Antibody Fv variants against a SnoaL-like domain-containing protein

The target is a SnoaL-like domain-containing protein from Rhodobacterales: MTDSLHILFEAWGDPSPEARAEKTDAAIGSEFYYSDPNTPAPITTRDAYLEYIAQFSAMMPGAAAKVVAVSEHHGHARATVDFEKDGQRMVRGQYFADLKDGKVVRLIGFTGMGEPD

The starting antibody Fv is: VH: QVQLQQSGPRLVRPSQTLSLTCAISGDAVKKFAVMWSWIRQSPSRGLEWLGRTFWFREFLNDYAVSVKSRITVNPDTSRNQFTLQLNSVTPEDTALYYCARIQASVVNGPSIFLDYWGQGTLVTVSS VL: QSALTQPASVSGSPGQSITISCTGTSSDVVLSDDVNWYQQHPDKAPKVLLYEVSIRYSGVSSRFSGSKSGNTASLTISGLQAEDQADYHCSSQIGNELFVFGGGTKLTVL

The two are predicted to dock like this:
């Protein structure tokens, strides 16, 4: 079930720090690893991750992340995520996730449309 | 220490393109944590934000409605600079042009402010 | 005219306190909590004093303070000094316009 991935990305762009924390806590496991091309190093703590997505909200007001496709098997998922503003996609990413007990424990993002070169 | 150094022509004829460059030292144009912006100032309109470029997985832009049809802000990673191009200028585009860095604060709530400014370039548009 | 209204000028004597207002000009121009104040001396670029209504930028004297009530933000300068003589600009984020500036206030220290 990918409900945790949707909840996790709904935190991106929420203007409320409390709402971002609540959604993140509902989505991630007790151990959490996050990395994408913009992180200077992998993020391995809840608080560092919350700071990172708070930066997204501050720098791109009105922007949001939307999960547009998910494929999963045996606790692994691939998600296509659109970062949108004013109803238009700004960037598309491809995320790979590991889930444990319905919670995201590992999330690694790449930039791209999801097509082979 | 972050410094922004501006360059470009000070006189532009009507209908031509105004082009300015902002060179960055002590920071990087390709950096998620900050954004890079152009502002102008004139006696009739005061300070006006024109637009920005910033890095999030690729370079993105936002422009003020008043100039959106005529403006381009371009980053140049290899020279660590960004440029302003304003097409089809008229005498109403005569102003003191600044580049500046946008900084974000995430401590209390999301907020943004302009913390480092270039020295300013007075551009006159006249025949 | 600017979407944010500031008085054109304000004056005060050394040691006094003064307040500069910044008000949205209509029901459609509503100040957010993202209100900034900038100081500009003659022939120099603006520099940030306050952001998020009341937070002082690093190195800014505690003589500068800010508040917001309703659709009006205020910059207060206490203990006026000669070097405070400058132009002061407010800004707020409104819609997709990241920085909407007021018309500016010229402070004269008499």
């Amino acid at each position: 079930m990918t409900d945790s991935l949707h909840i996790l990305f709904e935190a991106w762009g929420d203007p409320s720090p409390e709402a971002r924390a609540e959604k993140t806590d509902a989505a991630i496991g007790s151990e959490f690893y996050y990395s994408d091309p913009n992180t200077p190093a992998p993020i391995t703590t809840r608080d560092a991750y919350l700071e990172y997505i708070a930066q997204f909200s501050a720098m791109m007001p009105g922007a949001a992340a939307k999960v547009v496709a998910v494929s999963e098997h045996h606790g692994h998922a691939r998600a296509t995520v659109d970062f949108e503003k004013d109803g238009q996609r700004m960037v598309r990413g491809q995320y790979f996730a590991d889930l444990k007990d319905g919670k995201v424990v590992r999330l690694i993002g790449f930039t791209g449309m999801g097509e082979p070169d | 220490q972050v410094q922004l150094q501006q360059s470009g022509p000070r006189l532009v004829r009507p209908s031509q393109t105004l082009s300015l460059t902002c060179a960055i030292s002590g920071d990087a144009v390709k950096k998620f944590a900050v954004m890079w912006s152009w502002i102008r100032q004139s006696p009739s309109r005061g300070l006006e934000w024109l637009g920005r470029t910033f890095w999030f997985r690729e370079f993105l832009n936002d422009y003020a409605v008043s100039v959106k049809s005529r403006i381009t802000v371009n980053p140049d990673t290899s020279r660590n600079q960004f440029t302003l191009q304003l097409n089809s200028v008229t005498p109403e585009d005569t102003a003191l042009y600044y580049c500046a860095r946008i900084q974000a604060s995430v401590v209390n709530g999301p907020s943004i402010f302009l913390d480092y400014w270039g020295q300013g370039t007075l551009v006159t548009v006249s025949s | 005219q600017s979407a944010l209204t500031q008085p054109a000028s304000v004056s005060g004597s050394p040691g006094q306190s003064i307040t500069i207002s910044c008000t949205g000009t209509s029901s459609d121009v509503v100040l957010s909590d993202d209100v900034n104040w900038y100081q500009q001396h003659p022939d120099k670029a603006p520099k940030v004093l306050l952001y998020e209504v009341s937070i002082r930028y690093s190195g800014v004297s505690s003589r500068f303070s800010g508040s917001k009530s309703g659709n009006t933000a205020s910059l207060t300068i206490s203990g006026l000094q000669a070097e405070d003589q400058a132009d002061y600009h407010c800004s707020s984020q409104i819609g997709n316009e990241l920085f909407v500036f007021g018309g500016g206030t010229k402070l004269t220290v008499l």

The site includes a helical stretch of the target around Tyr52 to Met59, the adjoining Met60 and Pro61, a loop at Asp36 to Asn38, and strand residues such as Phe83 and Val91. All complexes described here are computer models, and the effects on binding are predicted from them, not measured. Antibody residues are marked heavy-chain or light-chain and numbered sequentially along each chain. Each design is compared with the parent sequence, the best one up to that point.

Light-chain Asn96His changes a CDR-L3 residue that only grazes target Lys85 and Asp86. The mutation is predicted to be neutral. The histidine hydrogen-bonds to Asp86, but such a bond may gain little over contact with water.

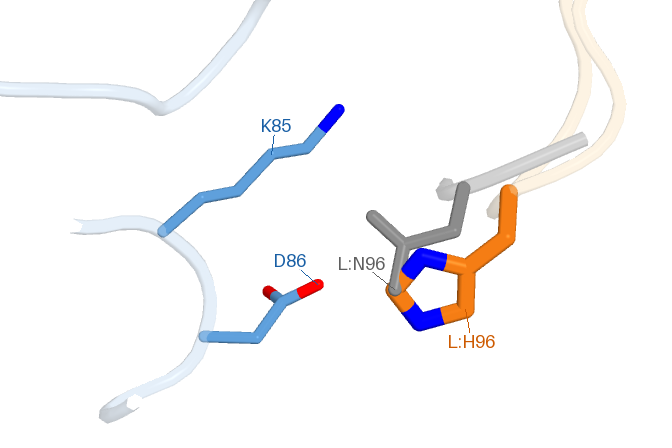
Light-chain Asn96His is shown near target Lys85 and Asp86, with the old side chain gray, the new one orange and target residues blue. Here and below, any dashes link polar atoms that lie close in one sampled model; the discussion ignores those that don't recur across predictions.

Light-chain Gln93Ile replaces a CDR-L3 glutamine that rests against target Pro61. Predicted binding is about the same. Isoleucine scarcely reaches the proline, which suggests that this contact contributes little.

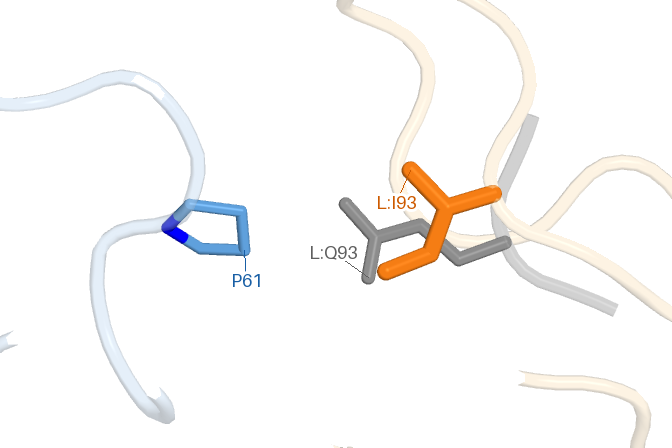
Light-chain Gln93Ile is shown beside target Pro61.

In CDR-H2, heavy-chain Phe56Leu alters a ring seated among target Trp12, Phe56, Met60 and Phe83. This design is predicted to impair binding severely. Of those partners, leucine keeps only target Phe56, and neighboring heavy-chain Arg57 trades a hydrogen bond to target Asn38 for one to Tyr34. The smaller side chain probably underfills a largely aromatic pocket.

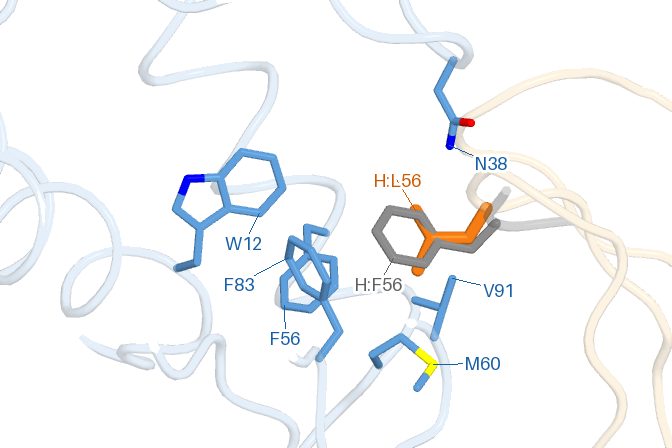
Heavy-chain Phe56Leu is shown among target Trp12, Phe56, Met60 and Phe83.

Heavy-chain Phe56Asn puts a small amide in place of the same pocket-filling ring. It is predicted to be strongly deleterious. The variant cannot be placed reliably on the target, so its contacts are unknown, but a polar group is likely a poor match for these hydrophobic surroundings.

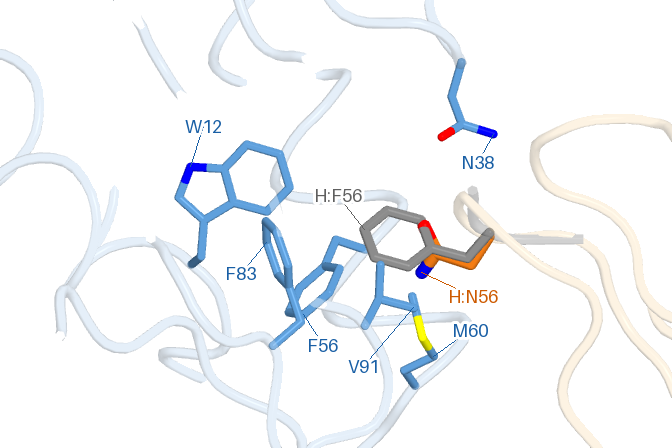
Heavy-chain Phe56Asn is laid onto the parent's pose, near target Trp12, Phe56, Met60 and Phe83.

Heavy-chain Met35Tyr enlarges a CDR-H1 residue that lies against target Met59. The mutation is predicted to impair binding. Tyrosine keeps that contact and adds hydrogen bonds to the backbone of target Met59 and Met60, so the contacts do not explain the loss. The rigid ring may crowd the interface.

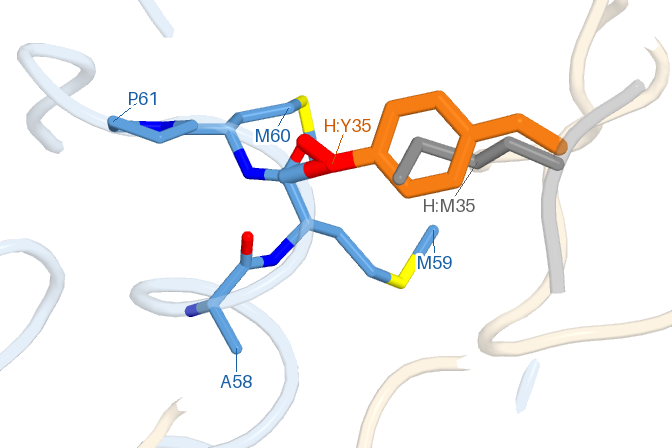
Heavy-chain Met35Tyr is shown with target Ala58, Met59, Met60 and Pro61.

Light-chain Leu98Tyr changes another CDR-L3 residue in contact with target Pro61. The predicted effect is neutral. Tyrosine stays on the proline and hydrogen-bonds to target Lys85, a flexible partner that may offer little net gain.

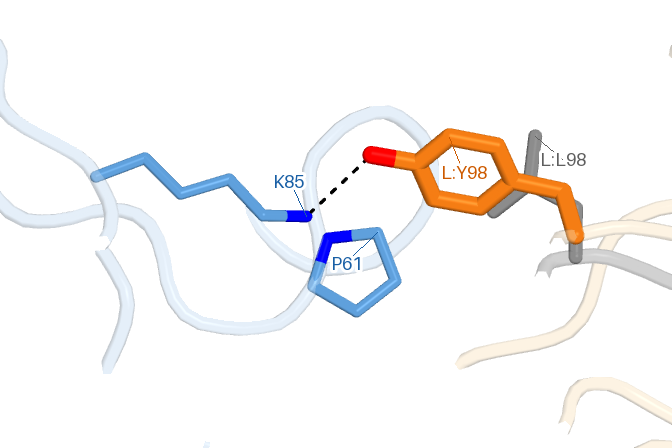
Light-chain Leu98Tyr is shown with target Pro61 and Lys85.

Heavy-chain Phe54Met replaces a CDR-H2 ring that leans on target Met60. Binding is predicted to be essentially unchanged. Methionine touches both Met59 and Met60 of the target, so a flexible hydrophobic chain appears to serve as well as a ring here.

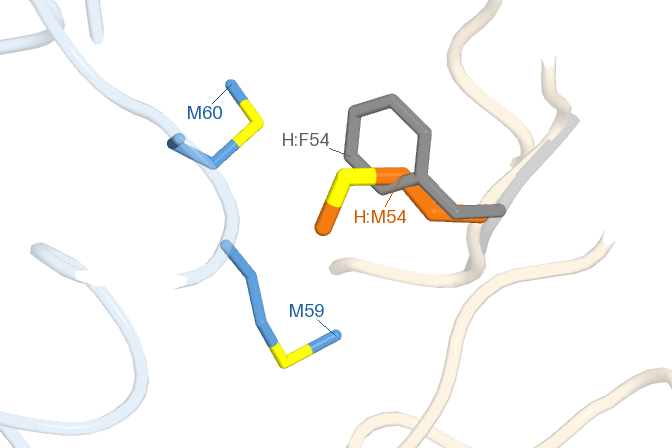
Heavy-chain Phe54Met is shown beside target Met59 and Met60.

In CDR-H1, heavy-chain Phe32Leu alters a residue that spans Tyr52, Gln55 and Met59 on the target helix. This change is predicted to be deleterious. Leucine retains Tyr52 and Met59 but loses Gln55, probably because it covers less of the helix face.

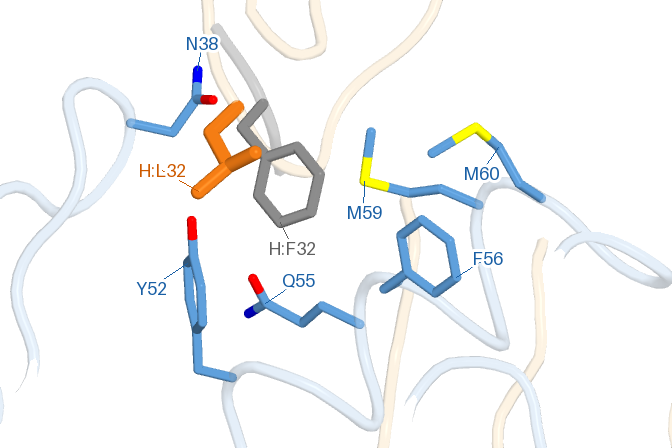
Heavy-chain Phe32Leu is shown near target Tyr52, Gln55 and Met59.

Heavy-chain Arg57His replaces a CDR-H2 arginine that forms a salt bridge with target Asp36, hydrogen-bonds to Asn38 and Tyr95, and lies against Pro37, Phe83, Val91 and Thr111. The design is predicted to be neutral. Histidine loses the salt bridge but keeps the bonds to Asn38 and Tyr95 and much of the packing, while heavy-chain Trp55 gains a hydrogen bond to target Asn38. The positive charge thus seems dispensable.

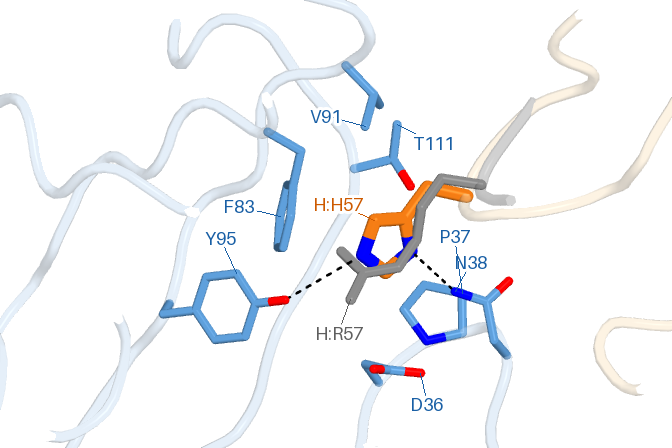
Heavy-chain Arg57His is shown among target Asp36, Asn38, Val91, Tyr95 and Thr111.

Heavy-chain Arg57Phe exchanges that same arginine, with its salt bridge and hydrogen bonds, for a nonpolar ring. It is predicted to improve binding, and this design becomes the parent sequence. Phenylalanine contacts target Asp36, Pro37, Asn38, Val91 and Thr111, newly reaches Gly93 and Phe110, and preserves the backbone hydrogen bond to Asn38. Heavy-chain Trp55 and Phe56 also engage target Asn38. Filling this recess with a flat hydrophobic group probably outweighs the lost polar interactions, and avoids the cost of stripping water from a charge.

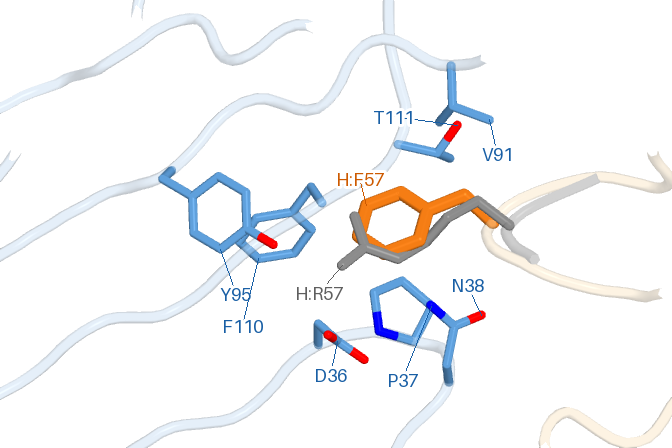
Heavy-chain Arg57Phe is shown among target Asp36, Asn38, Val91, Phe110 and Thr111.

On this parent, heavy-chain Phe56Ile replaces the ring that touches target Trp12, Asn38, Phe56, Met60 and Phe83. A large impairment of binding is predicted. Isoleucine contacts target Phe56, Met59 and Met60 but misses Trp12 and Phe83. Heavy-chain Phe57 also loses target Phe110, and light-chain Asn96 loses a hydrogen bond to target Asp86. Like leucine, isoleucine seems to lack the reach and shape that the pocket needs.

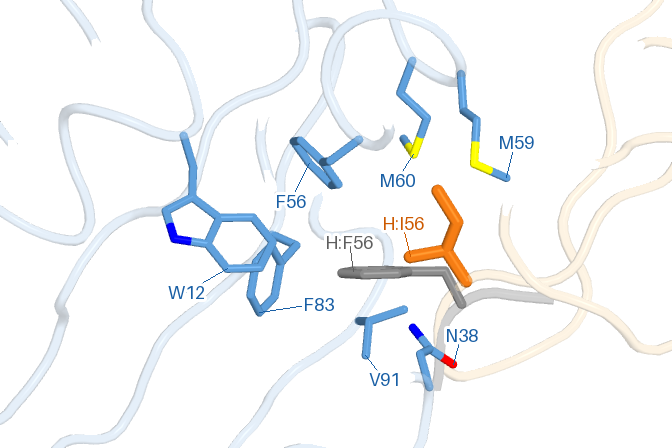
Heavy-chain Phe56Ile is shown with target Trp12, Phe56, Met59, Met60 and Phe83.

Heavy-chain Phe57Gln substitutes an amide for the ring lying between the target's Asp36 to Asn38 loop and its strands. The mutation is predicted to be deleterious. Glutamine hydrogen-bonds to target Tyr95 and Thr111 and keeps the backbone bond to Asn38, but its packing shrinks to Val91 and Thr111. The polar bonds apparently do not repay the lost surface contact.

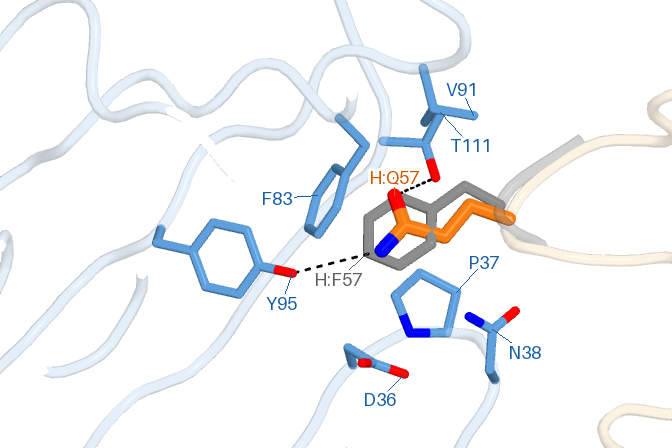
Heavy-chain Phe57Gln is shown with target Asn38, Val91, Tyr95 and Thr111.

Heavy-chain Met35Val shortens and branches the side chain next to target Met59. This design is predicted to impair binding. Valine still touches Met59, leaving no clear cause in the contacts, although branching close to the backbone may fit less easily than a flexible methionine.

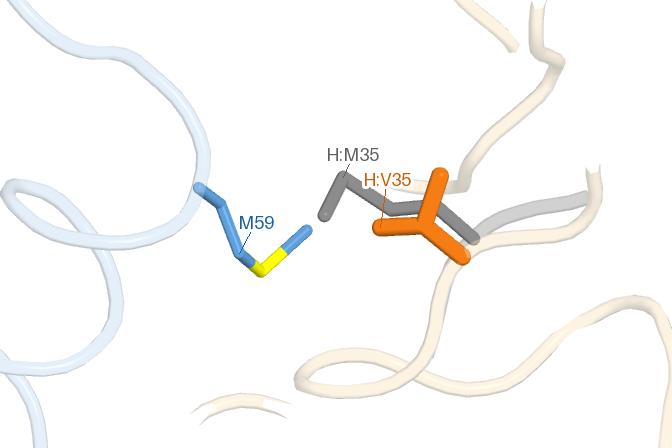
Heavy-chain Met35Val is shown beside target Met59.

Heavy-chain Phe56Lys introduces a charge where the ring meets target Trp12, Phe56, Met60 and Phe83. The predicted effect is strongly deleterious. No dependable bound arrangement emerges, and burying a charge in this nonpolar pocket would presumably be costly.

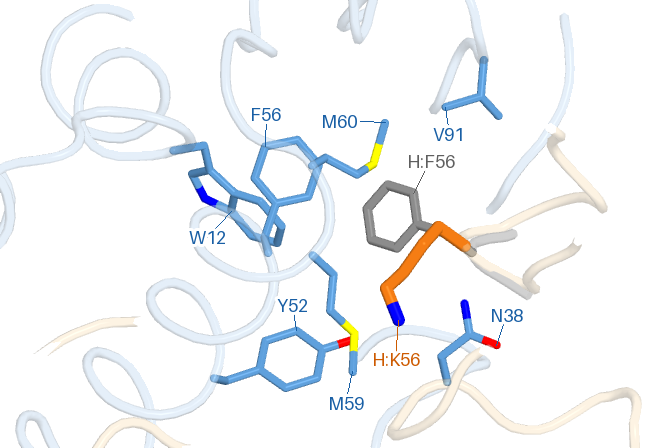
Heavy-chain Phe56Lys is shown near target Trp12, Asn38, Phe56 and Met60.

Heavy-chain Met35Gly removes altogether the side chain that contacts target Met59. It is predicted to be beneficial and is carried into the parent sequence. Glycine itself hardly meets Met59, but heavy-chain Phe32, Ala33 and Phe54 gain contacts with target Phe56, Gln55 and Met59, respectively. The vacated space may let the target helix settle closer to the surrounding loops, in a way that methionine, tyrosine and even valine do not allow.

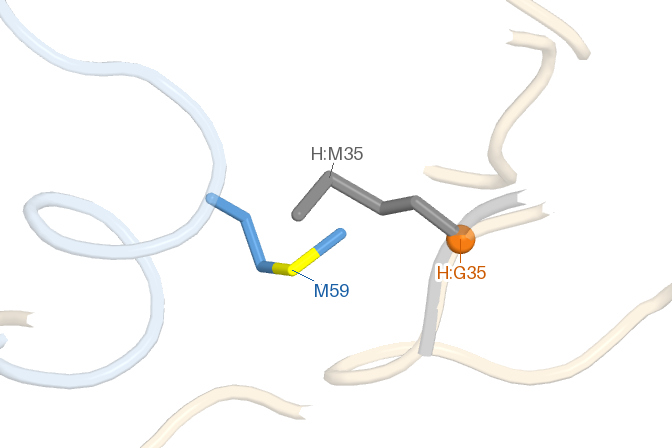
Heavy-chain Met35Gly is shown beside target Met59.

Heavy-chain Ala33Pro changes the CDR-H1 residue that now rests on target Gln55. The mutation is predicted to improve binding and is retained. Proline keeps the Gln55 contact, while heavy-chain Phe32 loses target Phe56 and heavy-chain Leu60 loses target Val91. These changes do not account for the gain, which may come from proline holding the loop in a suitable shape.

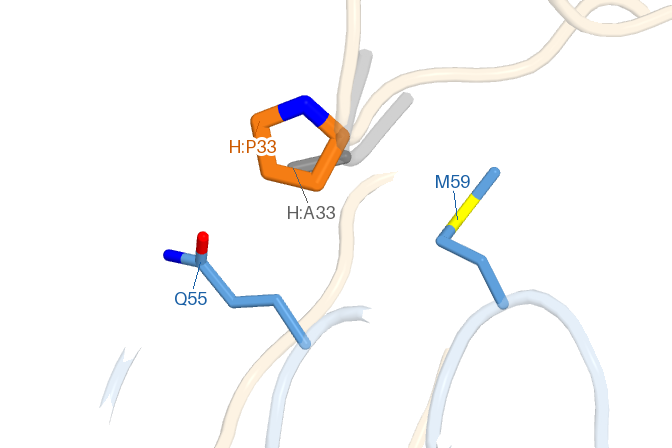
Heavy-chain Ala33Pro is shown with target Gln55 and Met59.

In CDR-H3, heavy-chain Ala104Val enlarges a residue that touches target Met59. It is predicted to be neutral, and the parent sequence stands. Valine additionally reaches target Gln55 and Ala58, but heavy-chain Ile112 loses its own contact with Ala58, so the changes may cancel.

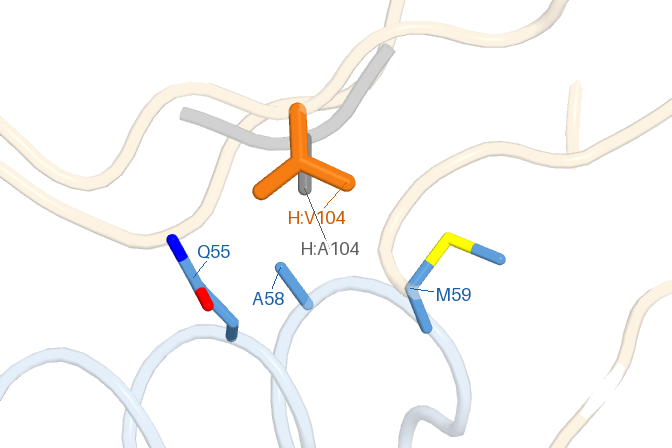
Heavy-chain Ala104Val is shown with target Gln55, Ala58 and Met59.

The best design overall carries heavy-chain Ala33Pro/Met35Gly/Arg57Phe and is predicted to bind far better than the starting antibody, with a confidently modeled interface. Its sequence is: VH: QVQLQQSGPRLVRPSQTLSLTCAISGDAVKKFPVGWSWIRQSPSRGLEWLGRTFWFFEFLNDYAVSVKSRITVNPDTSRNQFTLQLNSVTPEDTALYYCARIQASVVNGPSIFLDYWGQGTLVTVSS VL: QSALTQPASVSGSPGQSITISCTGTSSDVVLSDDVNWYQQHPDKAPKVLLYEVSIRYSGVSSRFSGSKSGNTASLTISGLQAEDQADYHCSSQIGNELFVFGGGTKLTVL

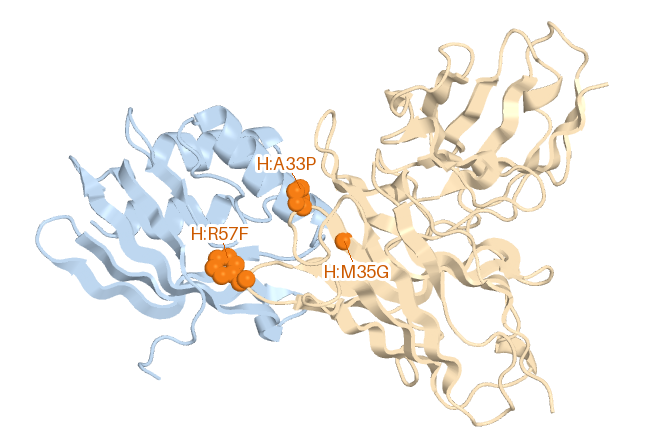
The final complex is shown with the target pale blue, the antibody pale orange and the heavy-chain Ala33Pro/Met35Gly/Arg57Phe changes as orange spheres.

For this target, the predictions favor an interface carried by adjacent aromatic rings in CDR-H2. Heavy-chain position 56 is the most sensitive of those tested and calls for phenylalanine against target Trp12, Phe56, Met60 and Phe83, with the aliphatic, polar and charged replacements all faring far worse. Heavy-chain position 57 also does best with phenylalanine, whose broad packing is preferred to a salt bridge or side-chain hydrogen bonds. Against the target helix, the models favor phenylalanine at heavy-chain position 32, proline at 33 and glycine at 35, while position 54 accepts either phenylalanine or methionine.

The predictions argue against shrinking the rings at heavy-chain positions 32 and 56, putting polar groups at 56 or 57, and placing bulky or branched side chains at 35. The light-chain positions facing target Pro61, Lys85 and Asp86 tolerate the substitutions tried, but added hydrogen bonds there bring no predicted gain in binding.